The target is a bacterial Roadblock/LC7 domain-containing protein. The site lies where its N-terminal stretch and first helix meet its C-terminal tail, beside residues from its β-strands.

Target sequence: MKLHPEAEAFCREKLGGLIDRCEGAYGAILSTIDGNELTAATQRELPTSRIAAMSSSLVALGETMAREARQQACKFVIVENSDGYAVTMRITPRLVLTSFAGKQANLGMLLSSSRATADVIASSVKTS

Starting nanobody: QVQLQESGGGLVQAGGSLRLSCAASGTISIFSAMGWYRQAPGKEREFVATITRGGSTDYADSVKGRFTISRDNAKNTVYLQMNSLKPEDTAVYYCAVELFLIGEPDYWGQGTQVTVSS

The predicted pose of the binder on its target:
Amino acid sequence: MKLHPEAEAFCREKLGGLIDRCEGAYGAILSTIDGNELTAATQRELPTSRIAAMSSSLVALGETMAREARQQACKFVIVENSDGYAVTMRITPRLVLTSFAGKQANLGMLLSSSRATADVIASSVKTS
Amino acid sequence: QVQLQESGGGLVQAGGSLRLSCAASGTISIFSAMGWYRQAPGKEREFVATITRGGSTDYADSVKGRFTISRDNAKNTVYLQMNSLKPEDTAVYYCAVELFLIGEPDYWGQGTQVTVSS
């Protein structure tokens, strides 16, 4: 499964912008809800195809948990690790954004920058 | 919120030509592709042709050289010129809009019947 070429270029640019704007961020991956990698921007070696697959499962579980707890929509799934953060979120019915930052990063900045990037990508689907 | 209005289908003899049109209304992505799919009775819907907003085209092997897709971005209208028609081209032809992913239409028209008699 692939993005249209112009959409792929646009999305890759926006992922790069996320990394550039968010101090400590080192990877961002756009993937399908079914776990297929579409495009990525990275500053470290990452197994982006495997991460895309894992991101699909994380979103599904996060959404299920939100529903079971009657908390409505799942906004983020956050994995806080010893050496950093991973944040994954659904940005359209078919698309998922996953971002990574080191432990020195500000988590609030990572969340806000990831949401801003997600919103820009999602709005490209709705522009007239 | 995209509505698709198809026209141009009908009955034509083998070797003949038809031109299908599809006008889109509503909000369309700046990276959208528009295209055509077809479905013969008892068969799966199959890809025919797409064109991006920038003019890049793709065709199914079965129609290459006979069908030409074009697009008028000012009117949000896509056209399918079908030449050298064969009985196996008989199908309902559906206009489709792909907002983001290749081969994943988000909006469909109601379809227009094309019948090619021998």
């Amino acid at each position: 499964m692939k993005l249209h070429p112009e959409a792929e270029a646009f999305c890759r640019e926006k992922l790069g912008g996320l990394i550039d704007r968010c101090e400590g961020a080192y990877g961002a991956i756009l993937s399908t809800i079914d776990g297929n990698e579409l495009t990525a921007a990275t500053q470290r070696e990452l197994p982006t195809s495997r991460i895309a697959a894992m991101s699909s499962s994380l979103v599904a579980l996060g959404e299920t948990m939100a529903r079971e707890a009657r908390q409505q929509a799942c906004k983020f799934v956050i994995v806080e690790n010893s050496d950093g953060y991973a944040v994954t979120m659904r940005i359209t019915p078919r698309l998922v954004l996953t971002s990574f930052a080191g432990k020195q990063a500000n988590l609030g900045m990572l969340l806000s920058s990831s949401r801003a990037t997600a919103d820009v990508i999602a709005s490209s689907v709705k522009t007239s | 919120q995209v509505q698709l209005q198809e026209s141009g289908g009908g009955l034509v003899q083998a070797g003949g030509s038809l031109r299908l049109s599809c006008a889109a209304s509503g909000t369309i992505s700046i990276f959208s592709a528009m295209g055509w799919y077809r479905q013969a009775p008892g068969k799966e819907r199959e890809f025919v042709a797409t064109i991006t907003r920038g003019g890049s085209t793709d065709y199914a092997d079965s129609v290459k050289g006979r069908f030409t897709i074009s697009r008028d971005n000012a009117k949000n209208t896509v056209y399918l010129q079908m030449n050298s028609l064969k009985p196996e081209d008989t199908a309902v032809y559906y206009c489709a809009v792909e907002l983001f992913l290749i081969g994943e239409p988000d909006y469909w028209g109601q379809g227009t019947q094309v019948t090619v008699s021998s």

All structures and binding outcomes here are computed predictions, not measurements. Numbering is sequential along each chain, not by an antibody scheme. Each step makes swaps in the template, the best nanobody so far. Swapped residues are always the binder's, and the residues they contact are the target's.

## Step 1: Position 30

Q: In CDR1, Ile30 only grazes the target's Ser124. What does Ile30→Lys do?

A: Predicted affinity is about unchanged, and the template stays. Lys30 finds no steady partner, although the binder's Asp106 gains a salt bridge with Arg94. The isoleucine was probably contributing little.

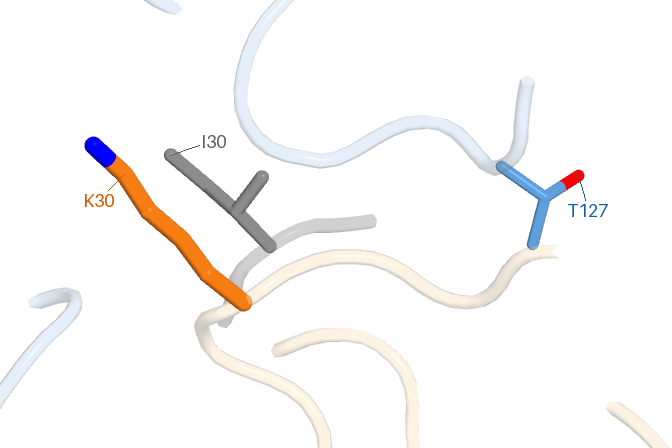
Ile30→Lys near Thr127, with the old side chain gray, the new one orange and target residues blue. Here and below, any dashes link polar atoms that lie close in one sampled model; the text goes by what most predictions agree on, which may be fewer bonds.

## Step 2: Position 102

Q: Ile102 in CDR3 lies against the target's Lys2, Leu3 and His4, making a backbone hydrogen bond with Lys2. How does Ile102→Thr fare?

A: It ranks worse and is dropped. No reliable pose emerges, but the smaller threonine may cover too little of the target's N-terminal stretch.

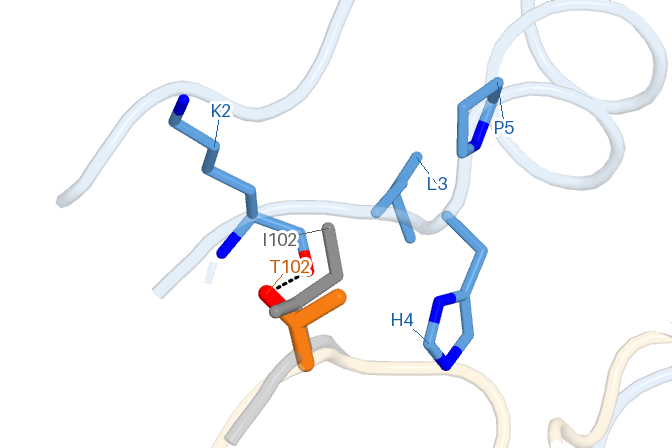
Ile102→Thr with target Lys2, Leu3, His4 and Pro5.

## Step 3: Positions 54, 100 and 102

Q: Gly54 in CDR2 brushes the target's Glu6. Phe100 nestles among Leu3, Cys11, Leu95, Ile121 and Val125 and bonds to His4's backbone, while Ile102 covers Lys2 through His4. What follows Gly54→Asn, Phe100→Val and Ile102→Leu?

A: Predicted affinity holds level, so the template stands. Both backbone bonds survive, but Val100 packs only against Val125, and the binder's Ala33 and Glu98 lose His4. The large ring at 100 may be dispensable, though the other swaps could mask a cost.

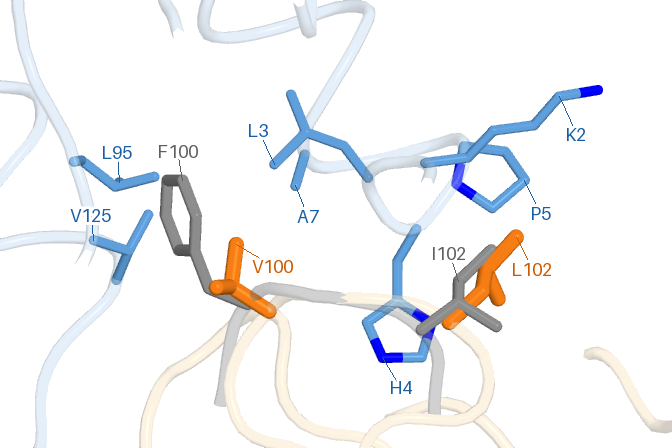
Phe100→Val and Ile102→Leu with target Lys2, Leu3, His4, Leu95 and Val125.

## Step 4: Positions 30, 31 and 102

Q: Ile30 skims the target's Ser124, Phe31 rests on Glu6, Ala7, Phe10 and Ser124, and Ile102 lines the N-terminal stretch. What comes of Ile30→Arg, Phe31→Tyr and Ile102→Gln?

A: Predicted affinity rises, and this becomes the template. Arg30 has no steady contact, and Tyr31 keeps the same neighbours. Gln102 retains isoleucine's contacts and adds a hydrogen bond to Leu3's backbone. Its length and amide tip plausibly suit this stretch, but no swap is tested alone.

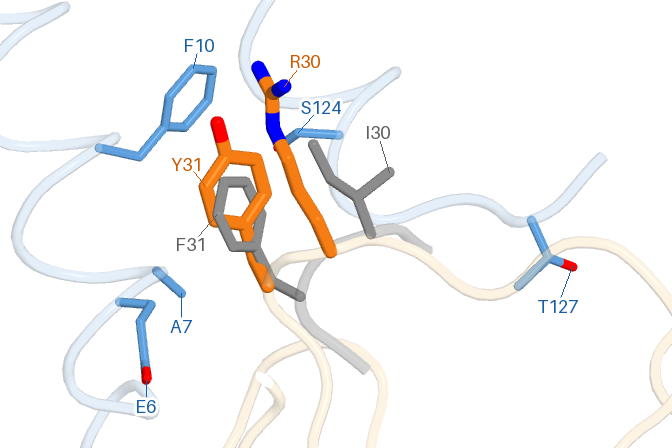
Phe31→Tyr and Ile30→Arg with target Glu6, Ala7, Phe10 and Ser124.

## Step 5: Positions 31, 52 and 101

Q: Tyr31 lies on the target's first helix, Thr52 touches His4 and hydrogen-bonds to Glu6, and Leu101 meets Met1, Leu3 and Leu38. What about Tyr31→Phe, Thr52→Gly and Leu101→Thr?

A: The variant is a poorer predicted binder and is set aside. Phe31 keeps its neighbours, but Gly52 loses its hold and Thr101 reaches only Met1. Hydrogen bonds from the binder's Ser29 and Gly54 also go. Shrinking residues 52 and 101 is the likely cost.

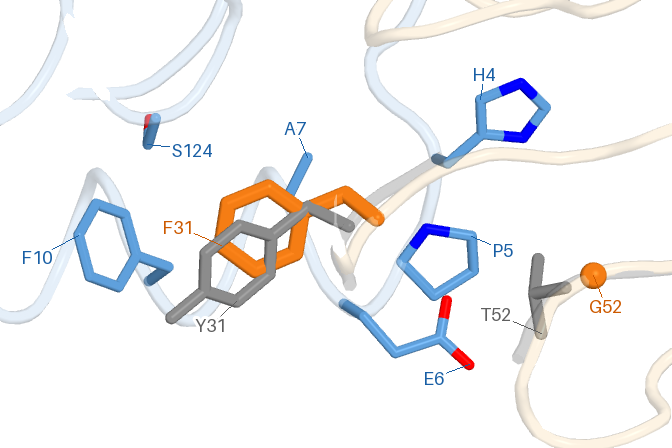
Tyr31→Phe and Thr52→Gly with target His4, Glu6, Ala7 and Phe10.

## Step 6: Positions 52, 98 and 101

Q: Thr52 hydrogen-bonds to the target's Glu6, Glu98 does so to His4, and Leu101 covers Met1, Leu3 and Leu38. How do Thr52→Ser, Glu98→Lys and Leu101→Ile compare?

A: They rank far worse, leaving the template in place. The complex cannot be modelled with confidence. Charge reversal is a reasonable suspect, since lysine cannot accept a hydrogen bond from histidine as glutamate can.

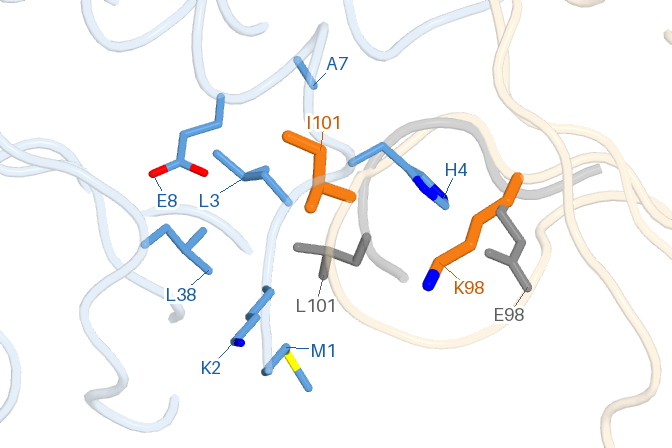
Leu101→Ile and Glu98→Lys, laid onto the earlier pose, with target Met1, Leu3, His4 and Leu38.

## Step 7: Positions 28, 31 and 101

Q: Ile28 grazes the target's Thr127, Tyr31 sits against the first helix, and Leu101 contacts Met1, Leu3 and Leu38. What happens with Ile28→Leu, Tyr31→Phe and Leu101→Phe?

A: Predicted affinity increases, and all three enter the template. Phe101 extends its reach to Thr32, Arg94 and Leu95, so the ring probably fills this largely hydrophobic patch better, though it is not tested alone. Leu28 has no steady contact, and Phe31 keeps its neighbours. The binder's Arg30 now meets Phe10 and Ser56 bonds to Glu6, while Ser29's bond to Ser124 and Gln102's to Leu3 lapse.

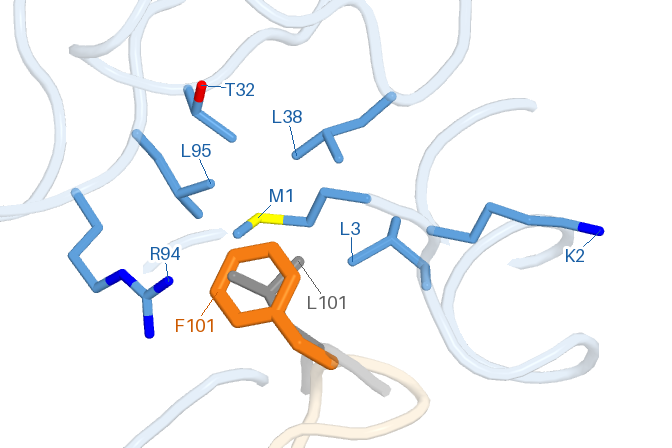
Leu101→Phe with target Met1, Leu3, Thr32, Leu38, Arg94 and Leu95.

## Step 8: Positions 56, 101 and 107

Q: Ser56 hydrogen-bonds to the target's Glu6, Phe101 occupies the patch around Leu3 and Leu38, and Tyr107 has no steady contact. What do Ser56→Glu, Phe101→His and Tyr107→Leu bring?

A: A much poorer predicted binder results, and it is discarded. Its pose is uncertain. Glu56 could repel Glu6, and histidine may be too polar for the patch.

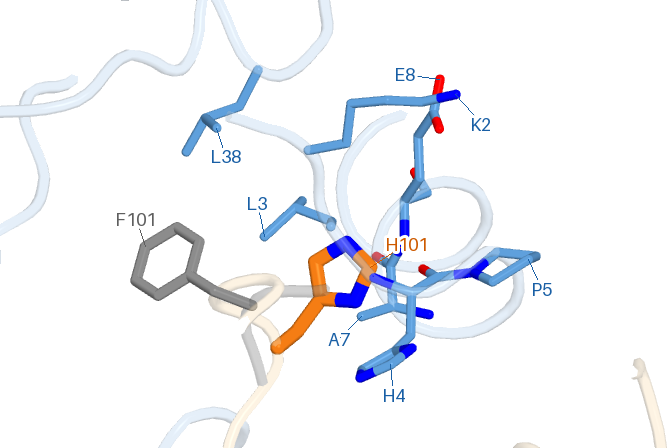
Phe101→His, laid onto the earlier pose, with target Lys2, Leu3, His4 and Leu38.

## Step 9: Position 29

Q: Ser29 lightly touches the target's Val125. What is the effect of Ser29→Tyr?

A: Predicted affinity falls, so serine stays. Tyr29 gains packing against Val125 and Lys126, and the contacts do not explain the decline.

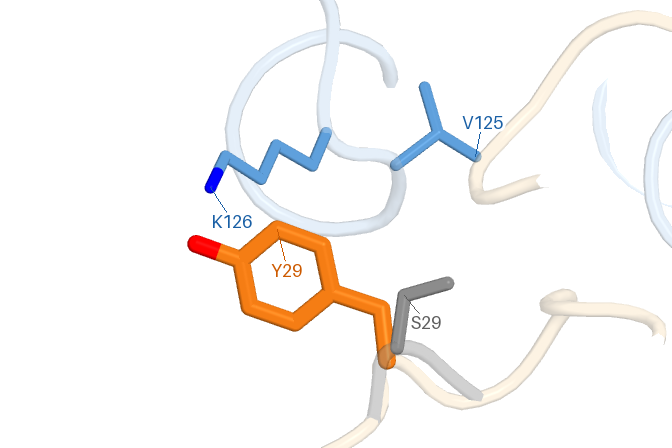
Ser29→Tyr with target Val125 and Lys126.

## Step 10: Positions 31, 101 and 107

Q: Phe31 covers the target's Glu6, Ala7, Phe10 and Ser124, Phe101 spans the Leu38 patch, and Tyr107 has no lasting partner. How do Phe31→Glu, Phe101→Tyr and Tyr107→Ser fare?

A: They are predicted to weaken binding greatly and are not kept. Glu31 bonds to Ser124 but loses Phe10 and puts an acid beside Glu6. Tyr101 retains only Met1 and Leu3, perhaps because its hydroxyl suits the patch poorly. The binder's Arg30 and Ser56 also lose their contacts, although Gln102 regains its bond to Leu3.

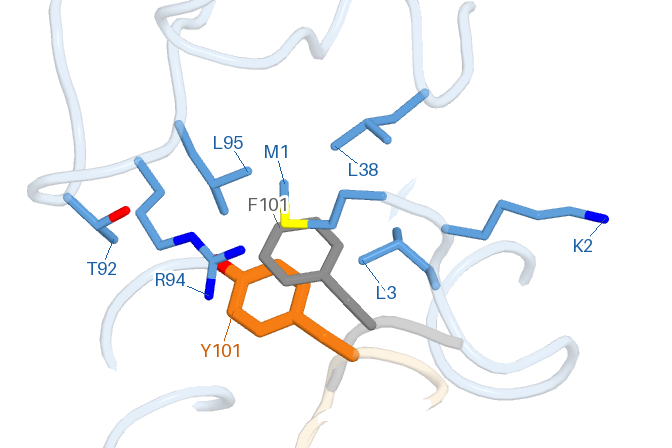
Phe101→Tyr with target Met1, Leu3, Leu38, Arg94 and Leu95.

## Step 11: Positions 54, 99 and 107

Q: Gly54 skims the target's Glu6, while Leu99 and Tyr107 make no steady contact. What follows Gly54→Ala, Leu99→Val and Tyr107→Val?

A: The variant ranks worse, and the template is unchanged. Ala54 now presses on Glu6 and Val99 on Thr127, but the binder's Ser56 loses its bond to Glu6. That polar contact may be worth more than the added packing.

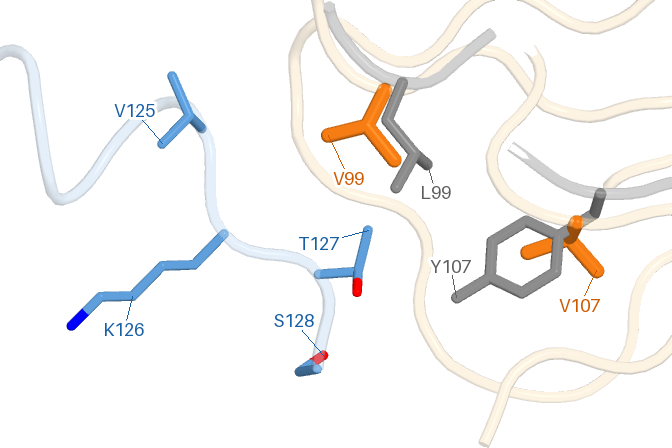
Leu99→Val and Tyr107→Val with target Val125, Lys126, Thr127 and Ser128.

## Step 12: Positions 30, 101 and 102

Q: Arg30 leans on the target's Phe10, Phe101 fills the Leu38 patch, and Gln102 lies along Lys2, Leu3 and His4. What comes of Arg30→Ile, Phe101→Leu and Gln102→Val?

A: Predicted affinity decreases sharply, and the swaps are dropped. Ile30 loses Phe10, Leu101 holds only Met1 and Leu38, and Val102 keeps the backbone bond but leaves Leu3. Ser56's bond to Glu6 goes too. Uncovering the target's Leu3 probably contributes.

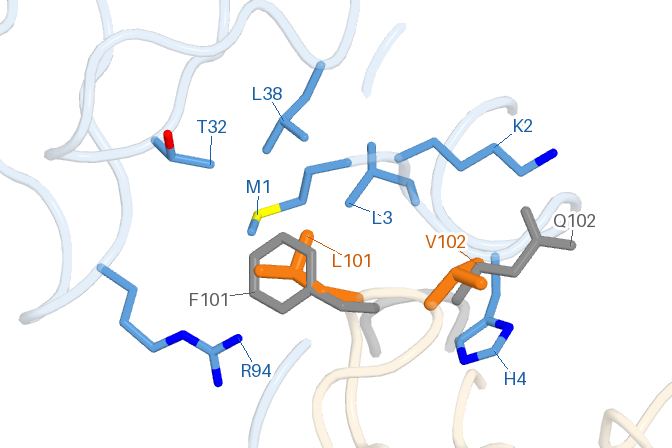
Phe101→Leu and Gln102→Val with target Met1, Lys2, Leu3, His4 and Leu38.

## Step 13: Position 100

Q: Phe100 packs among the target's Leu3, Ala7, Cys11, Leu95 and Val125 and bonds to His4's backbone. What does Phe100→Thr do?

A: This single swap gives a better predicted binder and a new template. Thr100 gives up most of that packing, but keeps Val125 and the His4 bond and adds a hydrogen bond to Lys126's backbone. The binder's Ser29, Phe31 and Leu99 gain contacts with Lys126, Val125 and Ser128, respectively. A small polar residue seems to let the target's tail settle closer.

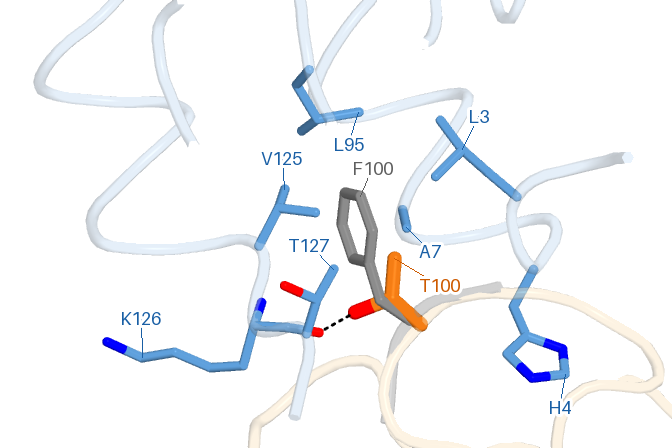
Phe100→Thr with target Leu3, His4, Leu95, Val125 and Lys126.

## Step 14: Positions 29, 33 and 100

Q: Ser29 touches the target's Lys126, Ala33 rests on His4, and Thr100 links His4 with Val125 and Lys126. What about Ser29→Thr, Ala33→Ser and Thr100→Glu?

A: Predicted affinity falls steeply, so the template stays. No dependable pose is found. Burying glutamate's charge among hydrophobic residues could be costly, but the other swaps cannot be cleared.

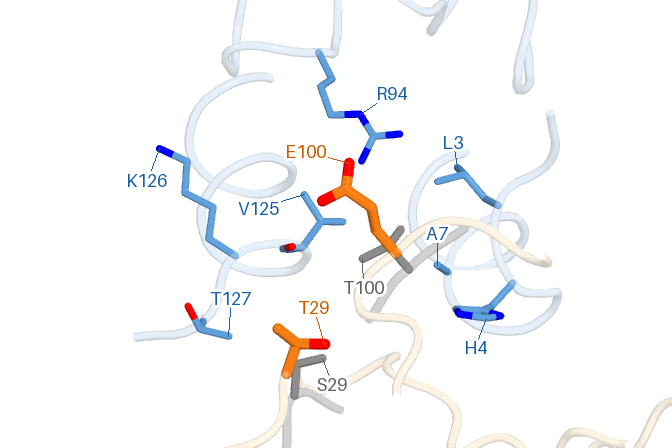
Thr100→Glu and Ser29→Thr with target Leu3, His4, Val125 and Lys126.

## Step 15: Position 52

Q: Thr52 fits against the target's His4 and Glu6, hydrogen-bonding to the latter. How does Thr52→Arg fare?

A: It ranks far worse and is not carried forward. The model finds no convincing pose. Arginine could in principle pair with Glu6, but it is probably too bulky here.

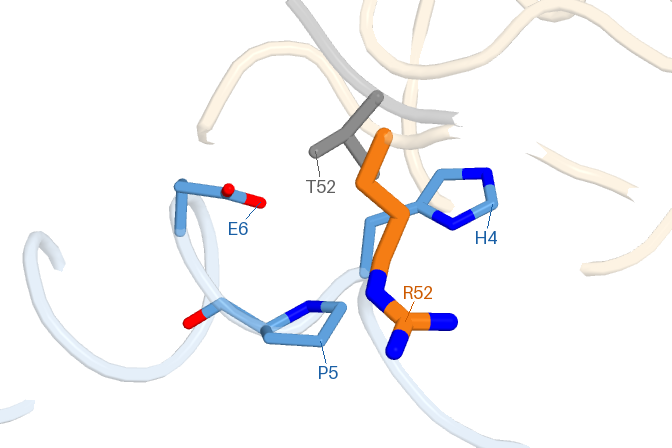
Thr52→Arg, laid onto the earlier pose, with target His4, Pro5 and Glu6.

## What this target wants

The best design comes from step 13 and carries Ile28→Leu, Ile30→Arg, Phe100→Thr, Leu101→Phe and Ile102→Gln. It ranks far better than the start, with moderate confidence in its predicted interface.

Final nanobody: QVQLQESGGGLVQAGGSLRLSCAASGTLSRFSAMGWYRQAPGKEREFVATITRGGSTDYADSVKGRFTISRDNAKNTVYLQMNSLKPEDTAVYYCAVELTFQGEPDYWGQGTQVTVSS

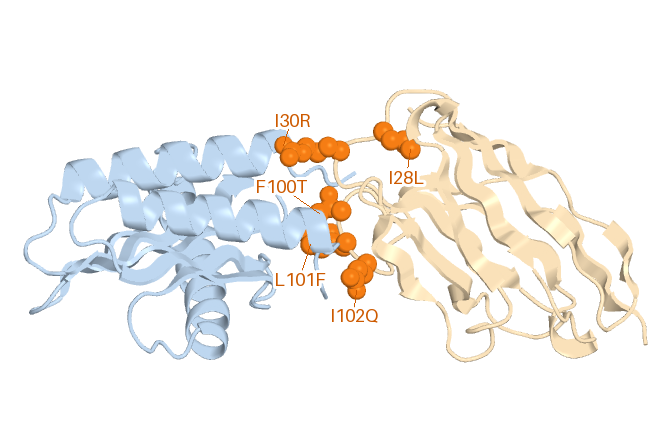
The whole final complex, with the target pale blue, the binder pale orange and side chains that differ from the start as orange spheres.

The predictions favor a CDR3 that makes backbone hydrogen bonds with the target's Lys2 and His4. At binder position 100 they prefer a small threonine that also bonds to the tail. Support from combined swaps points to phenylalanine at 101 for the Met1, Leu3 and Leu38 patch, and glutamine at 102 along the N-terminal stretch.

Around that core, the favored design sets an aromatic ring at 31, with Arg30 beside it, against the target's Phe10. The binder's Thr52 and Ser56 hydrogen-bond to Glu6, Glu98 bonds to His4, and Glu104 forms a salt bridge with Arg94.

Single swaps argue against tyrosine at 29, arginine at 52 and threonine at 102. Less certainly, the predictions disfavor acids at 31, 56 or 100, lysine at 98, and smaller or more polar side chains at 101.